The target, a T6SS transcription factor RovC-like DNA binding domain-containing protein from Alphaproteobacteria: MKVTKDDFLDQPPGGASLTAYDEAHAKLYLRLLDAEAKGAAWQDVAEVLFGLNAKDEPERASRVYAAHLARARWMTEHGFGQLLGSRLH

The starting design, a 71-residue minibinder: SEEELNKFIDKVLKENPSLTPSHRKYIRQATLEFMEALGLDTPEELGKFIGASDENKKLFVELVKKAAANQ

Backbone model:
Amino acid sequence: MKVTKDDFLDQPPGGASLTAYDEAHAKLYLRLLDAEAKGAAWQDVAEVLFGLNAKDEPERASRVYAAHLARARWMTEHGFGQLLGSRLH
Amino acid sequence: SEEELNKFIDKVLKENPSLTPSHRKYIRQATLEFMEALGLDTPEELGKFIGASDENKKLFVELVKKAAANQ
Repeated sequence: MKVTKDDFLDQPPGGASLTAYDEAHAKLYLRLLDAEAKGAAWQDVAEVLFGLNAKDEPERASRVYAAHLARARWMTEHGFGQLLGSRLH
Repeated sequence: SEEELNKFIDKVLKENPSLTPSHRKYIRQATLEFMEALGLDTPEELGKFIGASDENKKLFVELVKKAAANQ
């Protein structure tokens, strides 16, 4: 399954366990983290990764960006380990 | 592509002294497995995963060494 600009939820499903949405969007989360580390403006990231125009939909673009970035950080601390853990055992 | 994959494997060997050229096939296998699991299209993208944190690097190197120990 490939990630496209039309295949996201505004709020990724959350919680302490890895979800199917997380598995399908692992690449998106890595791209968010890479962009943040490089200091990219959230408006540019929202347009590039989600196709959301921050001038037309500033509240939605900000919310979608922030929600996915928060989940991406959870992926770094917990989710990637869960995703890859079965391959280590 | 094979060129991209071989270039990445060479980088892993250079950057990880605990791995030797005898580990090449296990690095290849781990690379392909992580790319599939993470939905990545290129080894370069996997390099970004490995570089993002020490935990990610440990997961990758651990898989390589586990595959080698099963020989």

The site is mostly helical. It combines the target's nonpolar Leu30, Phe80, Leu84 and Leu88 with charged residues such as Lys27, Asp34 and Arg87. The binder initially meets it with helices 2, 3 and 4 and the loop holding its Leu40 and Asp41.

All structures and binding effects here are computed estimates, untested by experiment. Each mutant carries one edit to the binder and is compared with the incumbent, the best design up to that point.

## Leu19Ile

Gain, loss or no change in predicted binding from Leu19Ile? No real change, so the starting design stays. Neither side chain makes lasting contact with the target from this loop. Elsewhere, the binder's Phe34 and Ala37 reach the target's Leu88 while the binder's Lys66 lets go of it, with no net benefit.

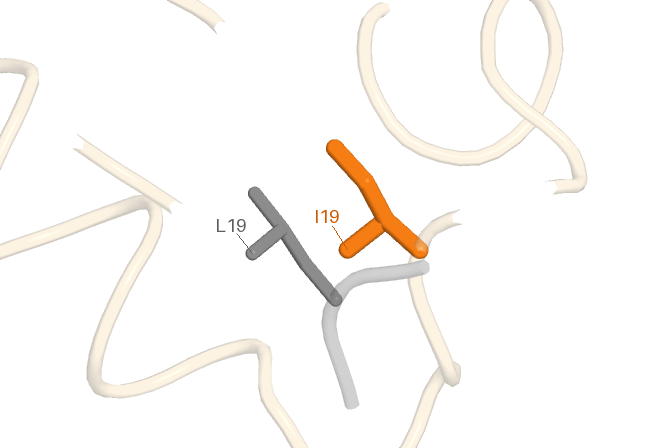
Leu19Ile, with the old side chain gray and the new one orange; target residues, blue in these close-ups, are too distant to appear. Throughout, dashed lines are the polar contacts of just the one model drawn; the text follows the consensus of the predictions, so the two can differ.

## Leu40Lys

If I introduce Leu40Lys, does predicted binding go down? Yes, it drops, and the edit is discarded. The loop leucine lies against the target's Lys27 and Leu30, whereas the mutant cannot be placed reliably. Lysine probably covers this patch poorly and brings like charges together.

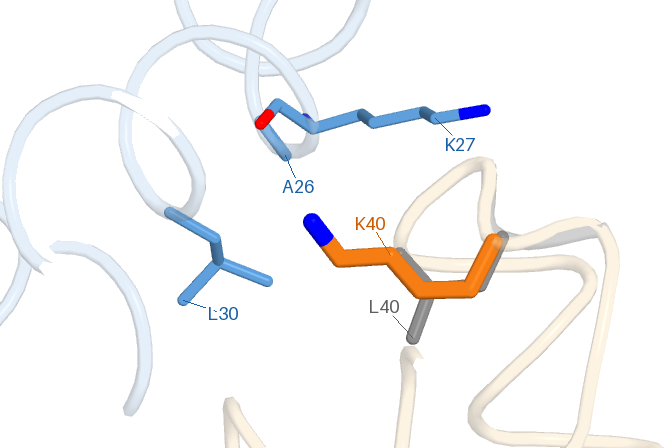
Leu40Lys laid onto the incumbent's pose, beside target Ala26, Lys27 and Leu30.

## Leu63Val

Is Leu63Val predicted to strengthen or weaken binding? To strengthen it greatly, and this mutant becomes the incumbent. Leucine in helix 4 rests on the target's Leu88, which valine only grazes. The binder's Phe34 and Ala37 now reach Leu88, and Ala37 forms a backbone hydrogen bond to the target's Arg87. A shorter side chain may let the helices settle better, but Leu19Ile adds those same contacts without benefit, so they cannot fully explain the gain.

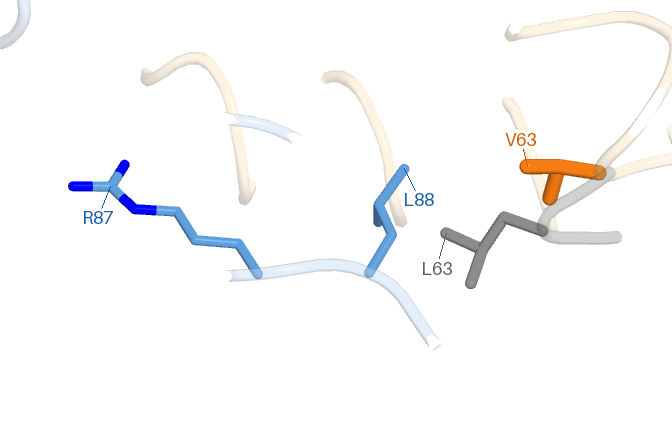
Leu63Val beside target Arg87 and Leu88.

## Ala37Val

What is Ala37Val likely to do to binding? Likely diminish it sharply, so alanine stays. In helix 2, alanine nestles against the target's Arg87 and Leu88. Valine touches the target's Leu83, Leu84 and Arg87 but gives up Leu88 and the backbone hydrogen bond to Arg87. Its branched side chain may be too bulky for so close an approach.

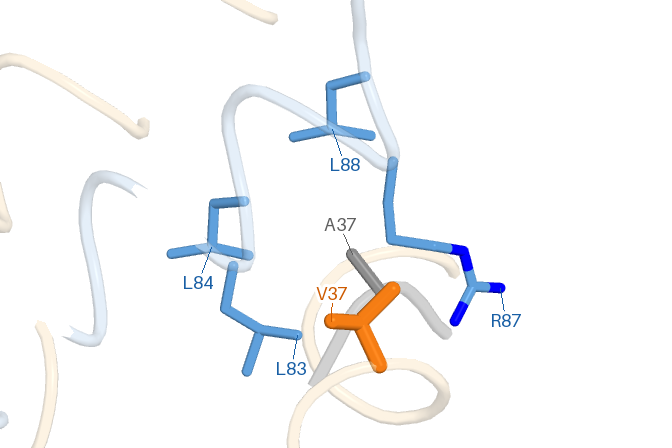
Ala37Val among target Leu83, Leu84, Arg87 and Leu88.

## Ile50Val

Any predicted binding penalty from Ile50Val? None; it's a bonus, and the new incumbent keeps it alongside Val63. Neither residue at this helix 3 position touches the target consistently, so the contacts offer no explanation. Removing a methyl group might adjust how the binder's own helices fit together.

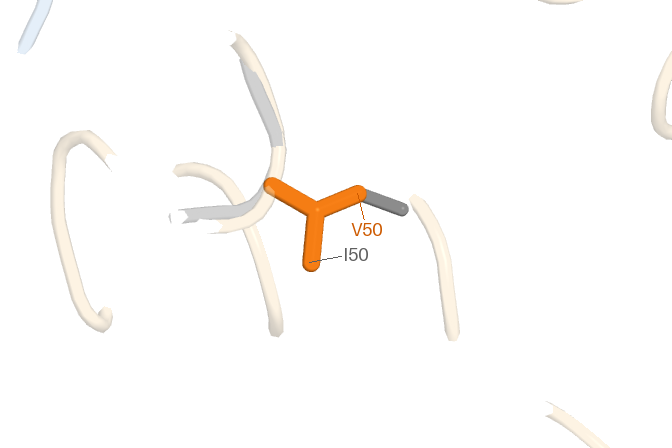
Ile50Val, with no target residue near enough to draw.

## Asn56Met

After Asn56Met, is the binder expected to attach better than before? No, far less well, and asparagine stays. It only skims the target's Thr76 and Phe80 from helix 4, while methionine leans on Phe80. Across the interface, however, the binder's Ala37 loses its hold on the target's Arg87 and Leu88. The longer side chain may gain local contact at the expense of the overall fit.

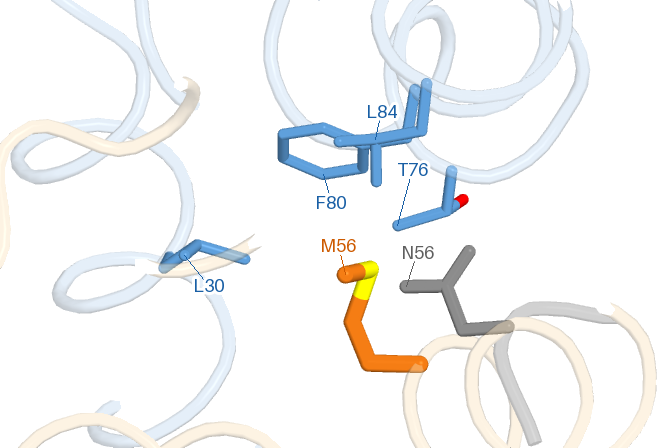
Asn56Met near target Leu30, Thr76, Phe80 and Leu84.

## Leu40Tyr

Does Leu40Tyr bring a predicted gain, a loss or no change? A large loss, so the incumbent stands. Leucine contacts the target's Leu30, but with tyrosine the model finds no dependable binding arrangement. A broad ring tipped with a hydroxyl seems a poor substitute for a compact, nonpolar side chain here.

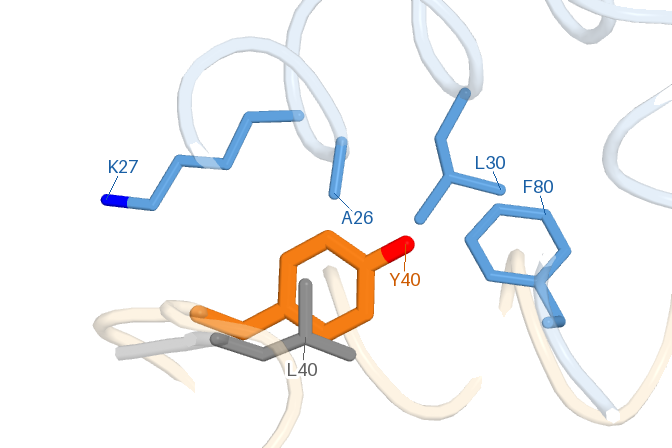
Leu40Tyr laid onto the incumbent's pose, near target Ala26, Lys27, Leu30 and Phe80.

## Glu33Val

So if I make Glu33Val, does computed binding fall? Yes, steeply, and the edit is dropped. Glutamate in helix 2 just brushes the target's Leu88. Valine meets the target's Leu83, Leu84 and Arg87, but with the binder docked differently. Swapping a charge for a nonpolar group may encourage another, poorer arrangement.

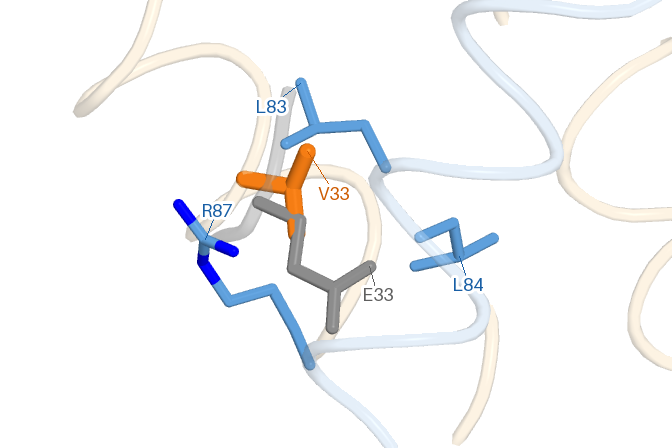
Glu33Val with the old binder laid onto the new pose, beside target Leu83, Leu84 and Arg87.

## Leu38Ile

Is the Leu38Ile mutant predicted to bind more strongly or more weakly? Neither; it binds about the same and is not adopted. Leucine in helix 2 touches the target's Leu83 and Leu84, and isoleucine touches Phe80 and Leu84. The two isomers apparently cover this greasy surface comparably.

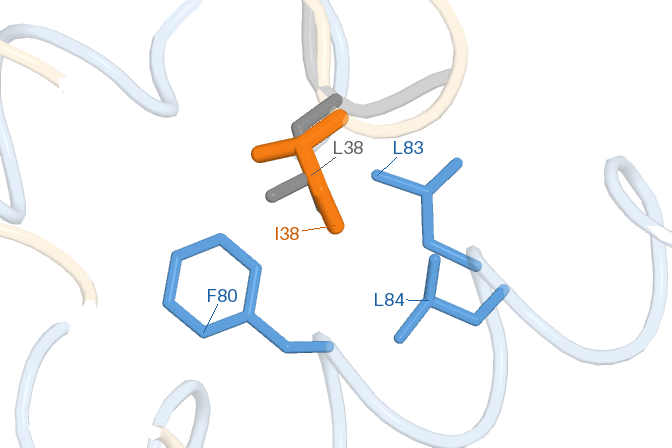
Leu38Ile against target Phe80, Leu83 and Leu84.

## Leu59Ile

What is the likely effect of Leu59Ile on binding? Likely next to nothing, and the incumbent remains. Leucine in helix 4 sits against the target's Phe80 and Leu84. With isoleucine the binder takes up another position, in which this residue meets the target's Leu30, Leu33, Thr76 and Phe80. The new arrangement offers no evident advantage.

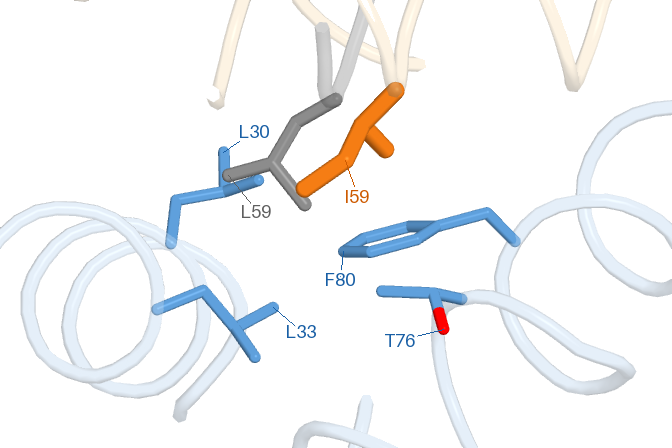
Leu59Ile with the old binder laid onto the new pose, among target Leu30, Leu33, Thr76 and Phe80.

## Glu45Trp

Is there a modelled binding penalty from Glu45Trp? Yes, a penalty, so glutamate stays. From helix 3 it forms a salt bridge with the target's Lys27. Tryptophan spreads across the target's Lys27, Leu30, Arg31 and Asp34 but cannot pair charges. On this largely charged surface, wider coverage apparently fails to repay the lost bridge.

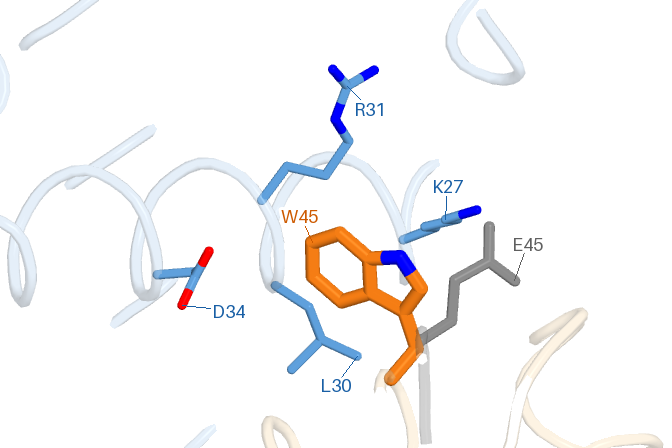
Glu45Trp beside target Lys27, Leu30, Arg31 and Asp34.

## Ala37Gly

Could you say whether Ala37Gly is predicted to make the binder attach better? No, it attaches less well in the model, and the edit is set aside. Glycine keeps the backbone hydrogen bond to the target's Arg87 but loses alanine's snug contact with Arg87 and Leu88. It also tends to loosen helices. Taken with Ala37Val, this suggests that a methyl group is the best fit in this pose.

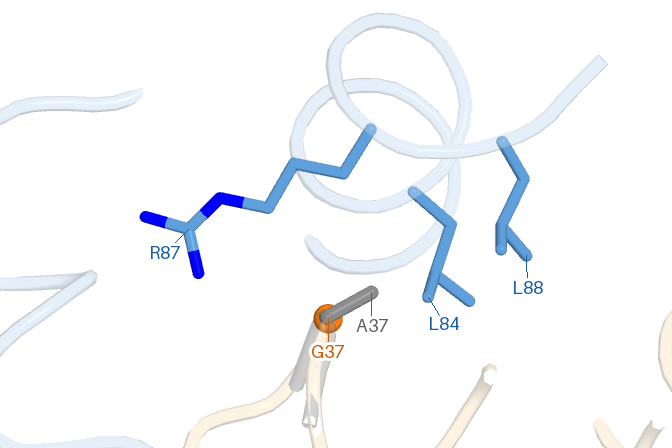
Ala37Gly near target Leu84, Arg87 and Leu88.

## Asp41Leu

Predicted gain, loss or no change from Asp41Leu? A heavy loss, leaving the incumbent in place. The loop aspartate makes a salt bridge with the target's Lys27, while leucine finds no lasting partner. The binder's Ala37 and Leu38 also slip off the target's Leu88 and Leu83, respectively. The charge pair probably anchors the loop and the adjoining helix.

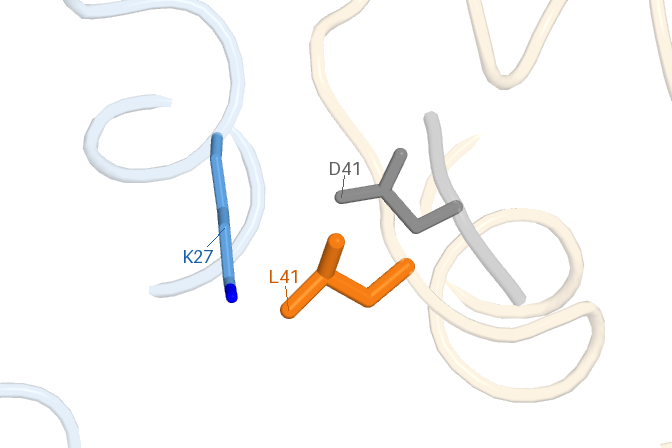
Asp41Leu beside target Lys27.

## Phe49Leu

If I introduce Phe49Leu, is binding expected to go down? No, it goes up a great deal, giving a new incumbent that also retains Val50 and Val63. Phenylalanine in helix 3 touches the target's Leu30 and Phe80; leucine keeps both and adds Thr76.

The binder also moves on the site. Its Phe34 gains the target's Leu83 and Arg87, and its Leu38 reaches the target's Glu23, while its Ala37 leaves Arg87 and Leu88. Removing the rigid ring plausibly allows a better seating.

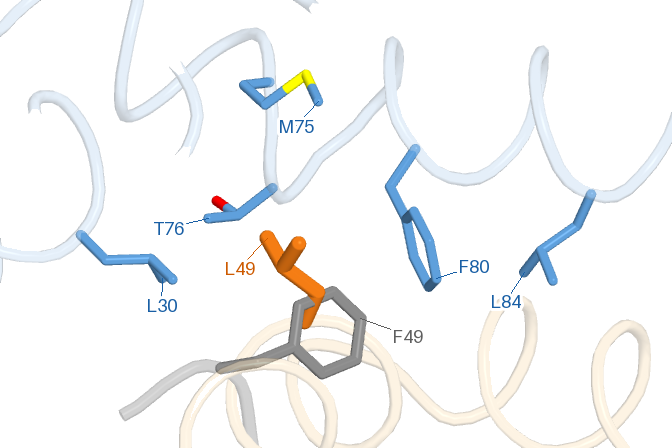
Phe49Leu among target Leu30, Met75, Thr76, Phe80 and Leu84.

## Leu40Ser

Should Leu40Ser strengthen or weaken binding, according to the prediction? Weaken it severely, so leucine stays. It now lies along the target's Ala26 and Lys27, and with serine the binder's placement becomes uncertain. Serine is small, lysine charged and tyrosine bulky, so their shared failure suggests that both leucine's size and its nonpolar character matter.

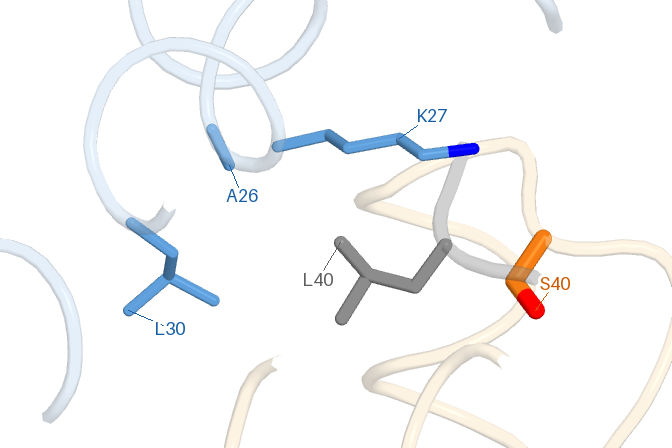
Leu40Ser near target Ala26, Lys27 and Leu30.

## Val63Trp

What's Val63Trp likely to do to binding? Likely reduce it greatly, and valine is retained. In the current pose valine fits against the target's Leu84, Arg87 and Leu88. Tryptophan hydrogen-bonds to the Arg87 backbone but loses Leu84, as does the binder's Asn56. With valine also beating leucine, this position appears to favor little bulk.

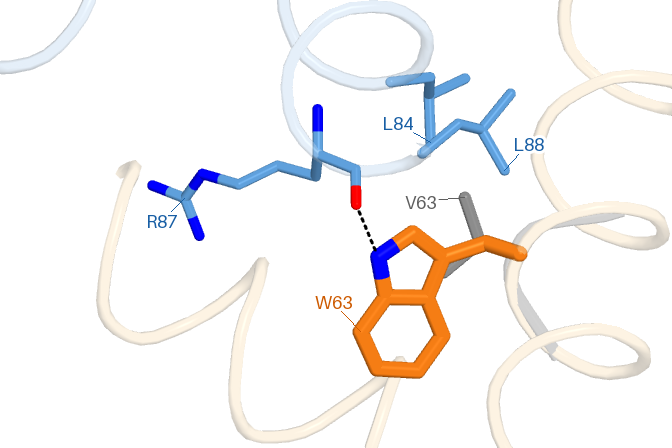
Val63Trp beside target Leu84, Arg87 and Leu88.

## Leu49Tyr

Any computed cost to binding from Leu49Tyr? Yes, a large one, so the edit is rejected. Tyrosine keeps the target's Leu30 and Phe80 but loses Thr76. The binder moves again, giving up the contacts its Phe34 and Leu38 gained with Phe49Leu. Both aromatic residues trail leucine here, which points to the ring as the obstacle.

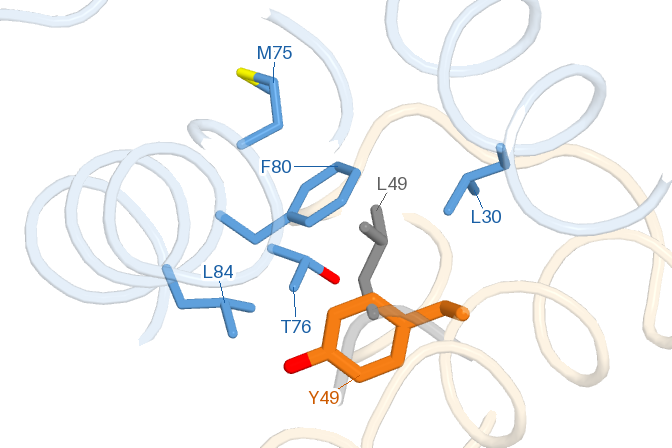
Leu49Tyr among target Leu30, Met75, Thr76, Phe80 and Leu84.

## Leu38Lys

With Leu38Lys, does the modelled binder attach better than before? No, much less well, and the incumbent holds. Leucine spans the target's Glu23, Ala26, Phe80 and Leu83, whereas the lysine mutant has no trustworthy placement. Although Glu23 offers an opposite charge, the patch is mostly nonpolar, which would explain why isoleucine is tolerated earlier and lysine is not here.

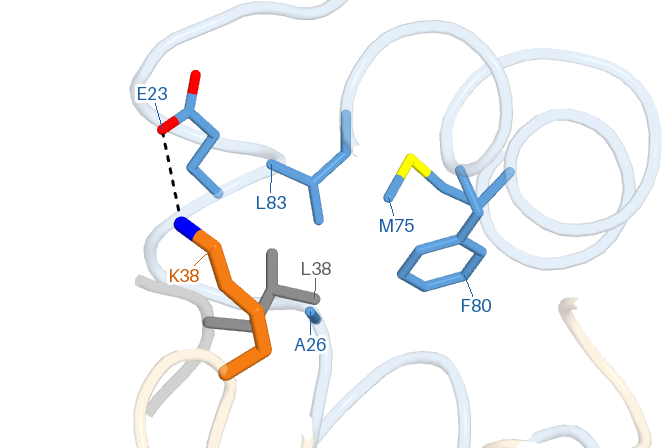
Leu38Lys near target Glu23, Ala26, Met75, Phe80 and Leu83.

## Phe34Leu

Gain, loss or no change expected from Phe34Leu? Essentially no change, and phenylalanine stays. Both side chains reach from helix 2 to the target's Leu83, Leu84 and Arg87. Nonpolar coverage seems to be enough here, with or without a ring.

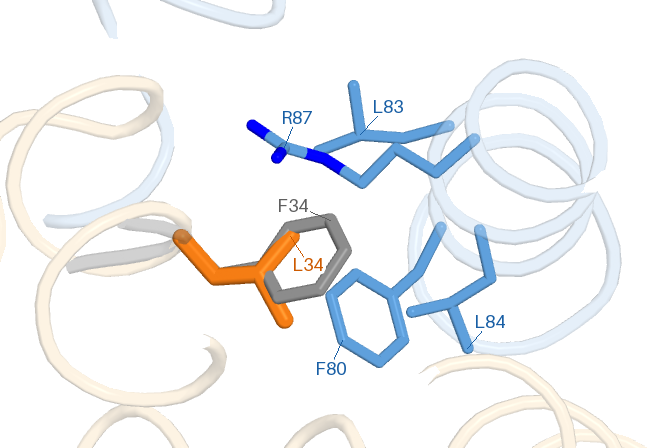
Phe34Leu against target Phe80, Leu83, Leu84 and Arg87.

## What the target wants

The best design is the Phe49Leu mutant, which also carries Ile50Val and Leu63Val. It is predicted to bind far better than the start, with a confidently modelled interface.

Its sequence: SEEELNKFIDKVLKENPSLTPSHRKYIRQATLEFMEALGLDTPEELGKLVGASDENKKLFVEVVKKAAANQ

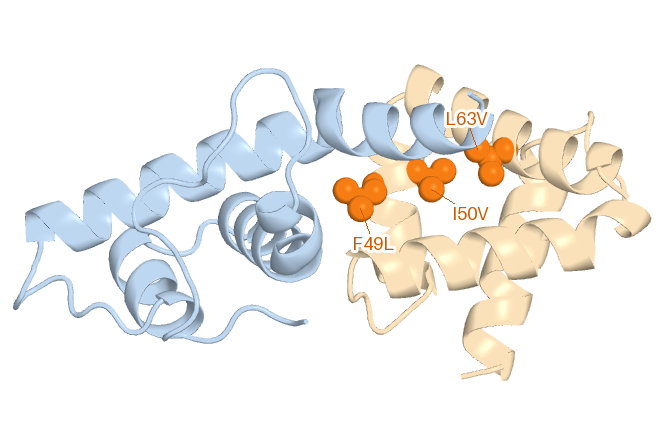
The final complex, with the target pale blue, the binder pale orange and the side chains that differ from the start as orange spheres.

The predictions favor moderately sized nonpolar side chains over the target's Leu30, Phe80, Leu83, Leu84 and Leu88. On the binder, that means leucine at 49, leucine or isoleucine at 38, phenylalanine or leucine at 34, and valine at 50 and 63, with Leu59 supporting them and Leu40 covering the target's Ala26 and Lys27. Alanine is preferred at 37, though that comparison predates the final pose.

They also favor polar partners around this patch. The binder's Asp41 and Glu45 pair with the target's Lys27, and in the final model its Glu33 pairs with the target's Arg87. Its Asn56 and Lys66 hydrogen-bond to the backbones of the target's Thr76 and Leu88, respectively.

The predictions discourage aromatic rings at binder positions 40, 49 and 63, lysine at 38 or 40, serine at 40, and nonpolar replacements for Glu33, Asp41, Glu45 or Asn56. Touching more of the target is no guarantee of stronger predicted binding: every edit carried forward makes a nonpolar side chain smaller.